# Substitutions in a nanobody against a putative acetyltransferase

The target is a putative acetyltransferase from Alphaproteobacteria.

Target sequence: MSAQALPAPALRPFLPADVPELAGIFRESIAELTGEDYSEAQQEAWMMLADDEQAFGAMLAGMLTIVATIGGMPVGFAALKGADHIDMIYVHPEFARRGVGSALCDALEKLAGARAAKRLTTDASDTARPFFERRGYLAQHRNTVMRGEEWLGSTRMEKALPAAGEGPAS

Starting nanobody, numbered sequentially along the chain: QVQLVESGGGLVQAGGSLRLSCAASGFTFDDYFIAWFRRAPGKEREFVAAIIIREGFTFYTDSVKGRFTISRDHAKNTVSLQMNSLRPEDTAVYYCATRIIGEFKLYWGQGTRVTVSA

In silico complex, binder last:
């Protein structure tokens, strides 16, 4: 392992000024990380969600969206829809496998728990499914979603959250 | 109209403490977050701390973790930043900011100056 420690990501709420950088992270994550699981046409259709940055920003603004930063620079983001659904989680490819996704997911799990959620769900891409499996999410069923003229497969996954004050009796 | 008014800045020796306050009006206080940012001379604004109001969930940048505490008071519509163990590098103008859910606009206060002397 390299002897140099990398800074841990700091988290903060989403801000309107973030939209151009988050749209870039969204596109680059899809383009660079999902090609083994999705065709080029599927990737392009998926990335189209960020083409209208005003609409993209409005979507993020309507959820509990958090941003991961290193040195103040956004390197990832995630959005909790309602109390119990991870709607988005994306990490810049250059920071993949450096704990950014875990930090974001940890925060969403804590936020969901604070909102009294008993479980947390997501519709994981084929690329993201191993990440969620390693975090204890269990596959429930497959879905397909239409993006433009393309169909993208995903898996509904869920994880039970610890109940507050429901520890073992001593 | 959305208004944020900071107070509590001042001059303090290293190792000292200050408590900043952000008074909020003109919006539903517990809809989202209030955050503190700071701008040191010649630098861009940087994130310091935030609180998601209804849930009480807090965020801190690494350099202030363990030294600063953000808290909220629903009855007074205020958010406070307790700053302990202050260092000269904490010298900056401190701003509070908020966003109303569903809006793109970020609302800023006027800022309060904090100077930490060696």
């Amino acid at each position: 392992m390299s002897a140099q420690a990398l800074p841990a990501p700091a988290l903060r709420p989403f801000l309107p000024a973030d939209v151009p950088e988050l749209a870039g992270i969204f596109r680059e994550s899809i383009a660079e990380l999902t090609g083994e699981d999705y065709s080029e046409a599927q990737q392009e259709a998926w990335m189209m969600l960020a083409d209208d940055e005003q609409a993209f920003g409005a979507m993020l603004a309507g959820m509990l969206t958090i941003v991961a930063t290193i040195g103040g620079m956004p390197v990832g983001f995630a959005a909790l829809k309602g109390a119990d659904h991870i709607d988005m989680i994306y990490v810049h490819p250059e920071f993949a496998r450096r704990g950014v996704g875990s930090a974001l997911c940890d925060a969403l799990e804590k936020l969901a728990g604070a909102r009294a959620a008993k479980r947390l769900t997501t519709d994981a891409s084929d690329t993201a499914r191993p990440f969620f499996e390693r975090r204890g999410y269990l596959a429930q069923h497959r879905n397909t979603v239409m993006r433009g003229e393309e169909w993208l497969g995903s898996t509904r996954m869920e994880k039970a959250l610890p109940a507050a004050g429901e520890g073992p009796a001593s | 109209q959305v208004q944020l008014v900071e107070s509590g800045g001042g001059l303090v020796q290293a190792g000292g403490s200050l408590r900043l306050s952000c008074a909020a009006s003109g919006f539903t206080f517990d809809d989202y977050f209030i955050a503190w940012f700071r701008r040191a001379p010649g630098k861009e604004r940087e994130f310091v701390a935030a609180i998601i109001i209804r849930e009480g969930f807090t965020f801190y940048t690494d350099s202030v973790k363990g030294r600063f505490t953000i808290s909220r008071d629903h009855a007074k519509n205020t958010v406070s930043l307790q700053m302990n163990s202050l260092r000269p590098e904490d010298t900056a103008v401190y701003y509070c900011a908020t966003r109303i859910i569903g809006e793109f606009k970020l609302y800023w206060g006027q800022g309060t100056r904090v100077t930490v002397s060696a």

All structures here are predicted, and every change in binding comes from a computational model's assessment of them, not from measurement.

## I101V and K105M

Would you expect I101V and K105M to loosen the binder's hold? No, the predicted hold is about the same. In the binder's CDR3 loop, Ile101 rests against target Gly62, while the shorter valine only grazes Ala61 and Gly62. Binder Lys105 has little to lose, just a glancing contact with target Pro16 that methionine does not keep. The starting nanobody remains the parent sequence, on which the next design is built.

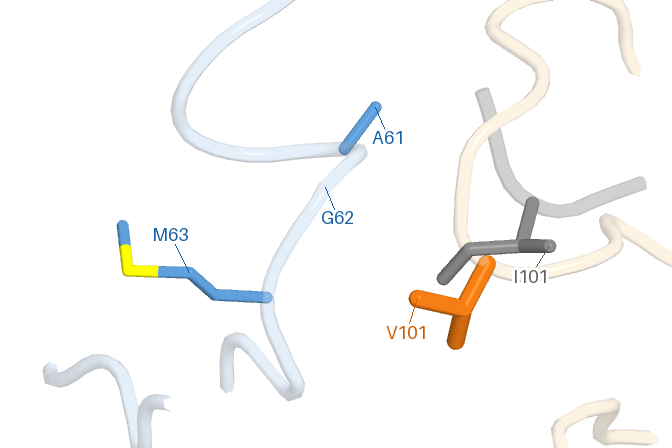
I101V near target Ala61, Gly62 and Met63, with the old side chain gray, the new one orange and target residues blue. Dashes in these pictures mark polar contacts in a single prediction; the text counts only contacts that most of the models share.

## I52F and F57Y

Do I52F and F57Y impair binding? No, they improve predicted binding. In CDR2, Ile52 hardly reaches target Leu64 and Leu111, whereas phenylalanine sits against both, plus Pro13 and Ile66. Binder Tyr57 keeps its predecessor's contacts with target Lys110 and Leu111 and adds Ala107, and binder Glu55 now meets Leu111 too. Fuller coverage of this hydrophobic patch probably helps, though neither substitution is tested alone. Both enter the parent sequence.

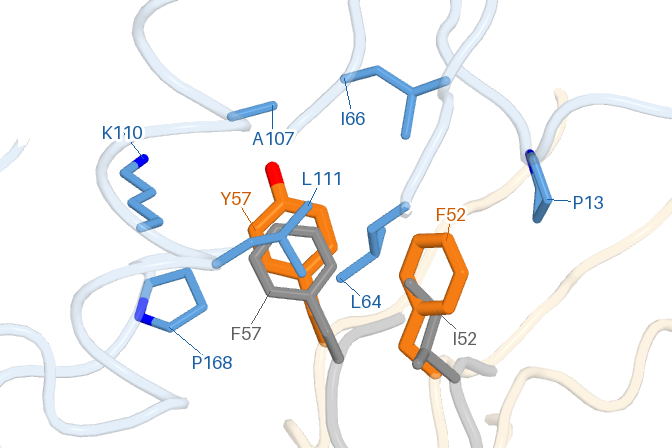
I52F and F57Y with target residues including Pro13, Leu64, Ile66, Ala107, Lys110 and Leu111.

## F52M, F59K and I101R

Might F52M, F59K and I101R make this a weaker binder? Yes, far weaker in the prediction. The design cannot be placed reliably on the target, so its new contacts are unknown. It gives up two binder rings: Phe52, and Phe59, which covers target Leu11, Arg12, Pro13 and Ile66. Losing these while adding two positive charges plausibly suits a largely nonpolar surface poorly. The parent sequence stays.

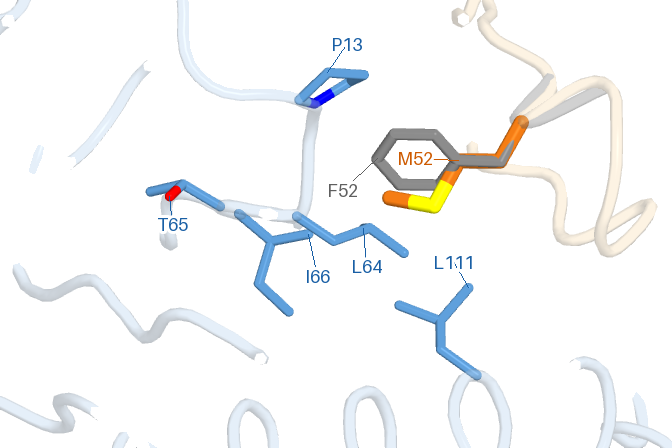
F52M, with the variant laid onto the earlier pose, beside target Pro13, Leu64, Thr65, Ile66 and Leu111.

## Y32F and I101L

What is the verdict on Y32F with I101L? Beneficial, according to the model. Binder Leu101 reaches target Met63 as well as Gly62. In CDR1, Phe32 brushes target Met63 and Leu64 as tyrosine does, but no longer Thr65, and binder Phe33 loses contact with target Leu15. These small, mixed changes do not clearly explain the gain. Both substitutions are carried forward.

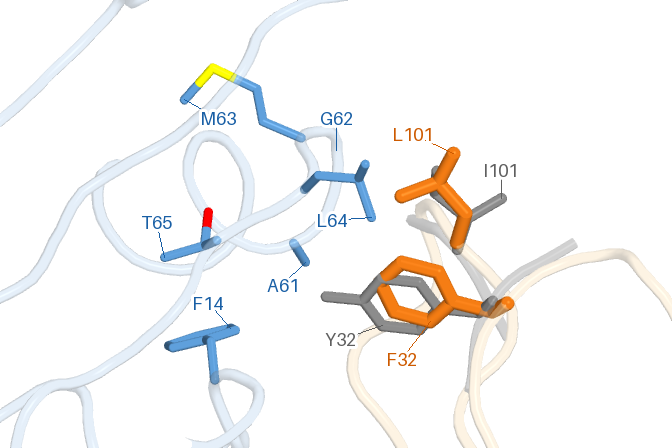
I101L and Y32F with target Phe14 and Ala61 through Thr65.

## R54L, Y57F and L101I

Does a design with R54L, Y57F and L101I outperform the parent sequence? No, it is predicted to underperform by a wide margin. Replacing binder Arg54 removes a positive charge near target Arg115, which ought to relieve repulsion, and the leucine makes no lasting contact. Binder Phe57 still lies against target Ala107, Lys110 and Leu111, and binder Ile101 against Gly62 and Met63. The contacts leave the drop unexplained, and the design is set aside.

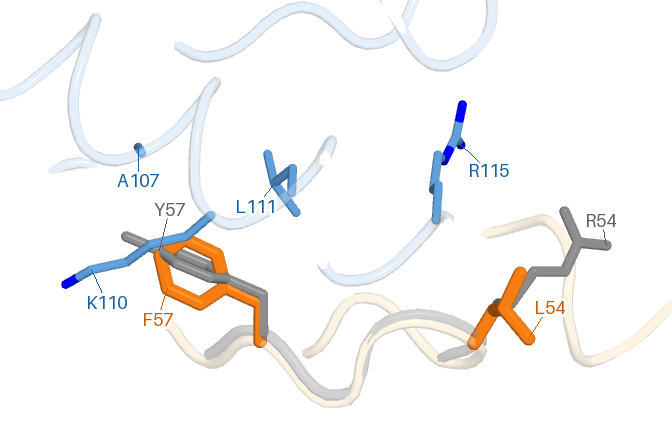
Y57F and R54L with target Ala107, Lys110, Leu111 and Arg115.

## F52V, R99Y and L101N

How would you rate F52V, R99Y and L101N together? Most likely very harmful, the model says, and no dependable binding arrangement emerges. In the parent sequence, Arg99 lies along target Phe14, Pro16 and Ala61 and hydrogen-bonds to the Ala61 backbone. This design replaces it, shrinks binder Phe52 and makes position 101 polar. Any of these could contribute, and none is kept.

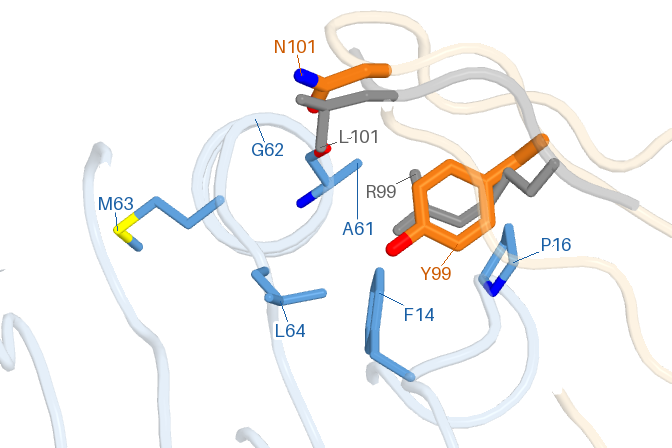
R99Y and L101N with target Phe14, Pro16 and Ala61 through Leu64.

## F52R and F104W

Would you expect F52R and F104W to loosen the hold? Yes, the modelled hold loosens greatly. The binder shifts on the target, and neither new side chain finds a stable partner. Gone are the hydrophobic contacts of binder Phe52 and those of binder Phe104 with target Phe14, Pro16, Val19 and Gly57. A charge on a nonpolar patch, an oversized ring, or both may be responsible. The parent sequence stands.

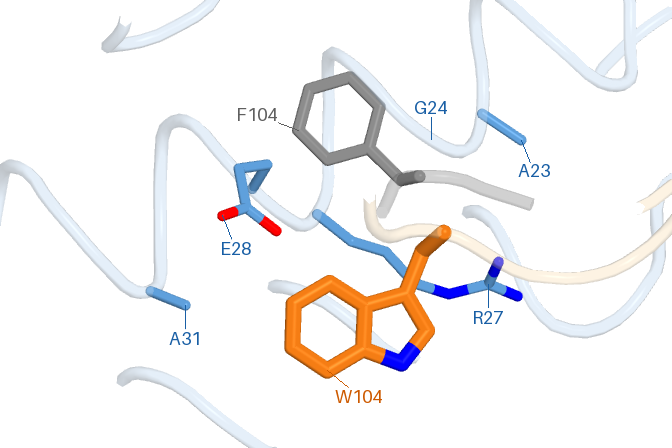
F104W, with the old binder laid onto the new pose, near target Ala23, Gly24, Arg27, Glu28 and Ala31.

## F29S, R54L and L101I

Do F29S, R54L and L101I impair binding? No, computed binding improves, and all three join the parent sequence. Binder position 29 has no regular partner before or after, Leu54 removes the like charge near target Arg115, and Ile101 trades target Gly62 and Met63 for Leu64. Elsewhere in the binder, Asp31 gains a salt bridge to target Arg115, Phe33 regains target Leu15, and Arg99 adds a hydrogen bond to the backbone of target Phe14.

R54L and L101I fare much worse in the earlier design with Y57F. That contrast suggests that the Tyr57 hydroxyl, an indirect effect of Ser29, or both matter.

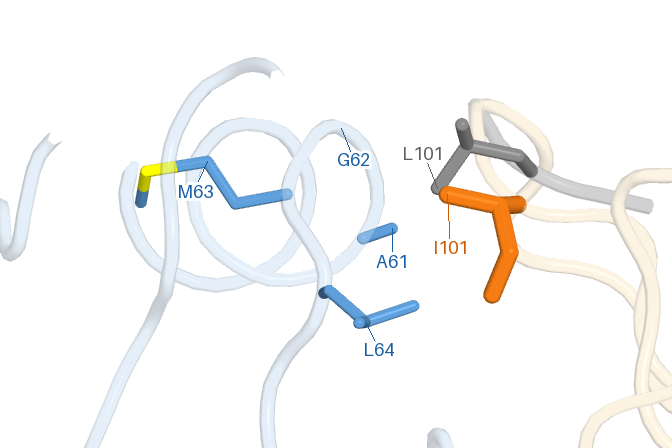
L101I beside target Ala61, Gly62, Met63 and Leu64.

## D31F and E103L

Might D31F and E103L make a weaker binder? Yes, it is predicted to be weaker. Binder Phe31 cannot replace the salt bridge to target Arg115 and finds no other lasting contact, while binder position 103 only skims target Ala61 either way. Binder Arg99 also loses its hydrogen bond to target Phe14. The missing polar interactions are the likely cost, and neither substitution is kept.

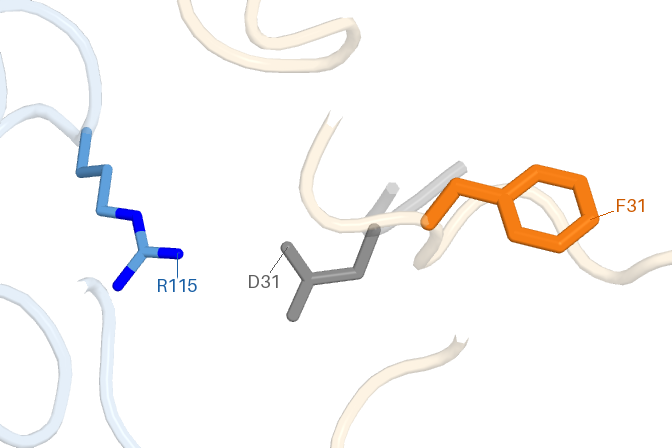
D31F beside target Arg115.

## F52Y and R99E

What is the verdict on F52Y with R99E? Detrimental, by prediction. Binder Tyr52 gains a hydrogen bond to the backbone of target Thr65 but lets go of Ile66 and Leu111. Binder Glu99 retains only target Pro16 and loses both backbone hydrogen bonds, as fits a carboxylate that cannot donate them. These losses appear to outweigh some added contact at binder Ile101 and Phe104. The parent sequence is unchanged.

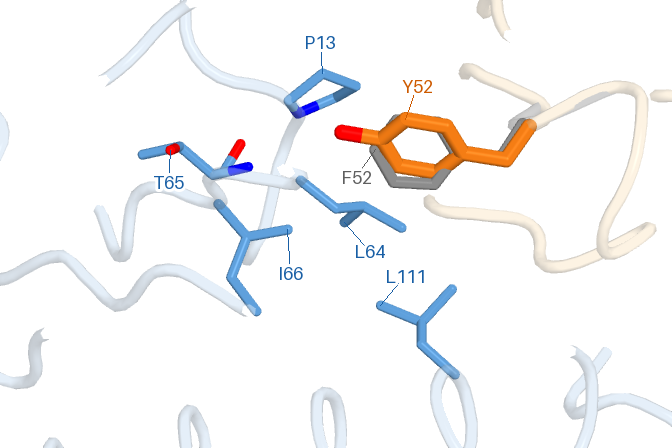
F52Y with target Pro13, Leu64, Thr65, Ile66 and Leu111.

## E55M and I101R

Does the design with E55M and I101R outperform the parent sequence? No, its computed binding falls far short. Binder Met55 keeps glutamate's contacts with target Leu111, Ala114 and Arg115 and adds Leu64, but forfeits the salt bridge to Arg115. At binder position 101, arginine meets target Gly62 instead of Leu64 and brings positive charge near Arg115. Exchanging attraction for repulsion probably explains the result, and the design is dropped.

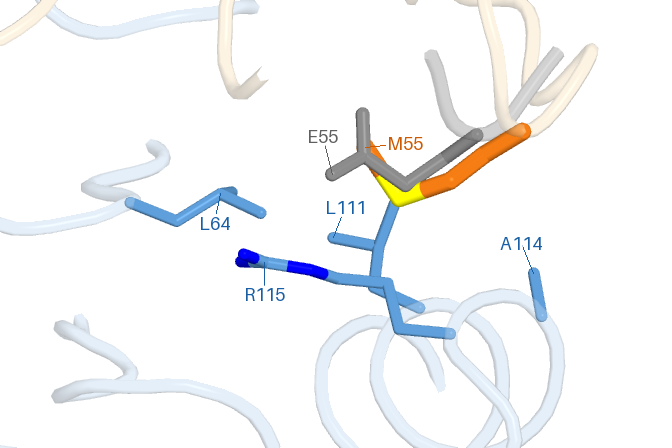
E55M with target Leu64, Leu111, Ala114 and Arg115.

## I101V and G102E

How would you rate I101V with G102E? Most likely harmful, going by the model. Binder Val101 loses target Leu64, and Glu102 loses the backbone-to-backbone hydrogen bond that glycine makes with target Ala61. Both only brush Ala61 and Gly62. Because I101V is tolerated in an earlier design, suspicion falls on losing glycine's flexibility, although that design has a different background. Neither is adopted.

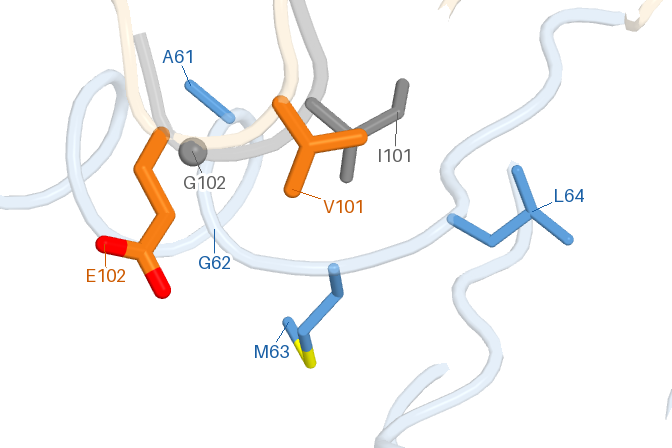
I101V and G102E with target Ala61 through Leu64.

## F52W and E55A

Would you expect F52W and E55A to loosen the hold? Yes, the predicted hold loosens. Although larger, binder Trp52 keeps only target Leu64 among phenylalanine's partners, suggesting that shape matters more than bulk. Binder Ala55 loses the salt bridge to target Arg115 and scarcely reaches Leu111 and Ala114. The parent sequence is retained.

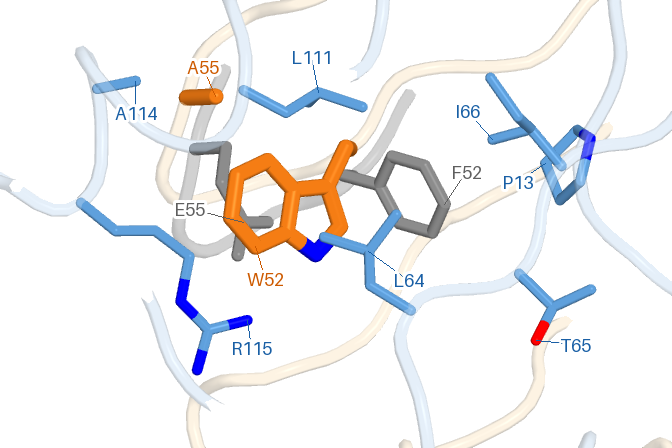
F52W and E55A with target Pro13, Leu64 through Ile66, Leu111, Ala114 and Arg115.

## E55L and R99Y

Do E55L and R99Y impair binding? Yes, modelled binding is severely impaired. Both new side chains lie against the same target residues as the old ones. However, binder Leu55 cannot form the salt bridge to target Arg115, and binder Tyr99 hydrogen-bonds to the backbone of target Phe14 but not Ala61. Binder Phe52 also slips off target Ile66. Covering a surface seems insufficient without its polar pairings, and the design is discarded.

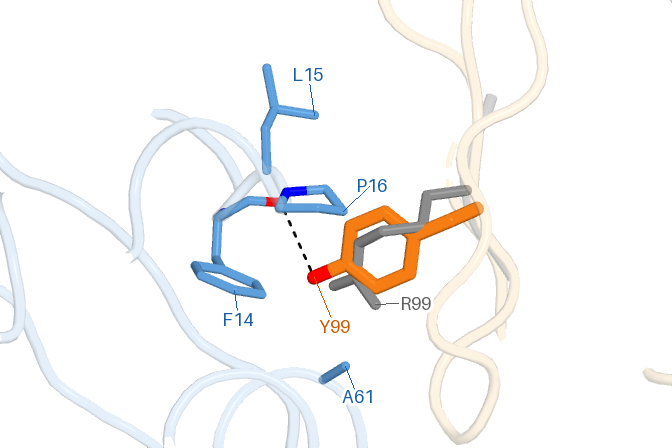
R99Y with target Phe14, Leu15, Pro16 and Ala61.

## F59W and I101Y

Might F59W and I101Y make a weaker binder? Yes, a much weaker one is predicted. Binder Trp59 keeps phenylalanine's partners and adds target Leu111, and binder Tyr101 still meets target Leu64. Yet binder Phe33, Phe52 and Tyr57 lose target Leu15, Ile66 and Ala107, respectively. The bulkier rings may disturb the fit elsewhere, and neither is carried forward.

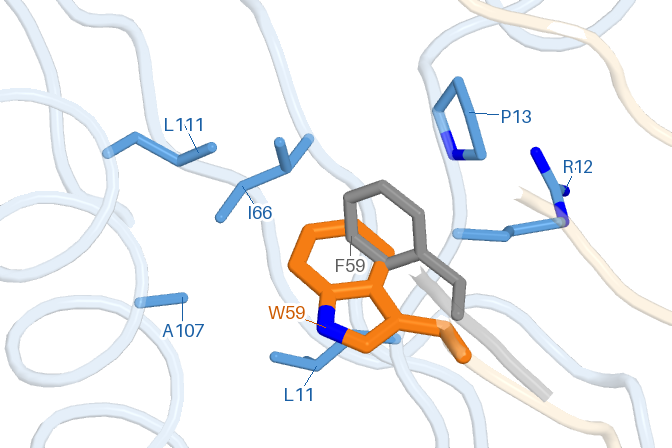
F59W with target Leu11, Arg12, Pro13, Ile66, Ala107 and Leu111.

## F33H, E55Y and R99K

What is the verdict on F33H, E55Y and R99K? Strongly detrimental in the model. Binder His33 keeps target Pro13 but loses Leu15. Binder Tyr55 offers target Arg115 a hydrogen bond in place of a salt bridge. Binder Lys99 preserves the charge and the bond to target Ala61, but loses Pro16 and the bond to Phe14. Several partial replacements probably add up, and the parent sequence stays.

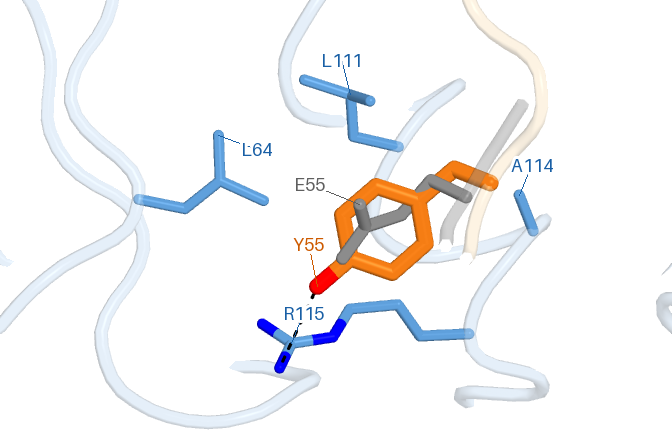
E55Y with target Leu64, Leu111, Ala114 and Arg115.

## F33H and F52I

Does the design with F33H and F52I outperform the parent sequence? No, it is expected to bind far less well. Binder His33 again loses target Leu15, and binder Ile52 holds only target Leu64. Binder Phe47 also parts from target Pro13, and binder Arg99 loses its hydrogen bond to target Phe14. Thinner hydrophobic coverage around target Pro13 is a plausible cause. Neither substitution is kept.

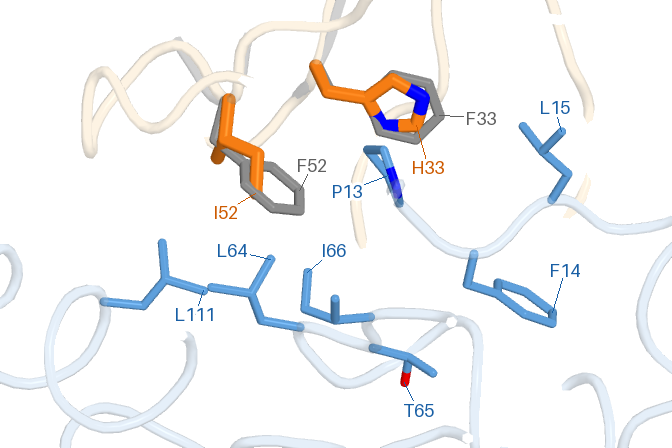
F52I and F33H with target Pro13 through Leu15, Leu64 through Ile66, and Leu111.

## What the predictions favor

The best design carries F29S, Y32F, I52F, R54L and F57Y, with position 101 back at isoleucine, and is predicted to bind far better than the starting nanobody.

Its sequence: QVQLVESGGGLVQAGGSLRLSCAASGFTSDDFFIAWFRRAPGKEREFVAAIFILEGYTFYTDSVKGRFTISRDHAKNTVSLQMNSLRPEDTAVYYCATRIIGEFKLYWGQGTRVTVSA

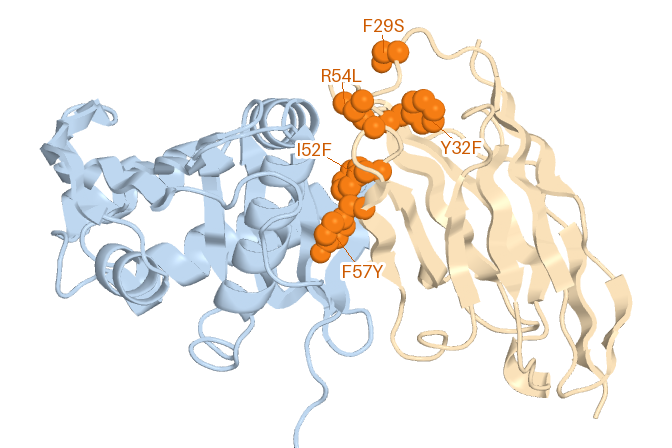
The final complex, with the target pale blue, the binder pale orange and side chains that differ from the start as orange spheres.

Since substitutions always come in groups here, preferences at single positions are inferences. The predictions favor aromatic coverage of the target's nonpolar surface around Pro13, Leu15, Leu64, Ile66 and Leu111, using phenylalanine at binder positions 33, 52 and 59 and tyrosine at 57. Framework residues Phe37 and Phe47 support this face, and binder Phe104 and Leu106 extend it around target Pro16.

Near target Arg115, they favor the binder's acidic Asp31 and Glu55, with no arginine at 54 or 101. In CDR3 they favor Arg99 for hydrogen bonds to the backbone of target Phe14 and Ala61, a medium-sized aliphatic side chain at 101, and Gly102 for its own backbone bond to Ala61.

The predictions disfavor designs that trade these polar pairings for hydrophobic contact, put charge on the nonpolar patch, or replace the well-fitting phenylalanines at the interface with smaller side chains or tryptophan.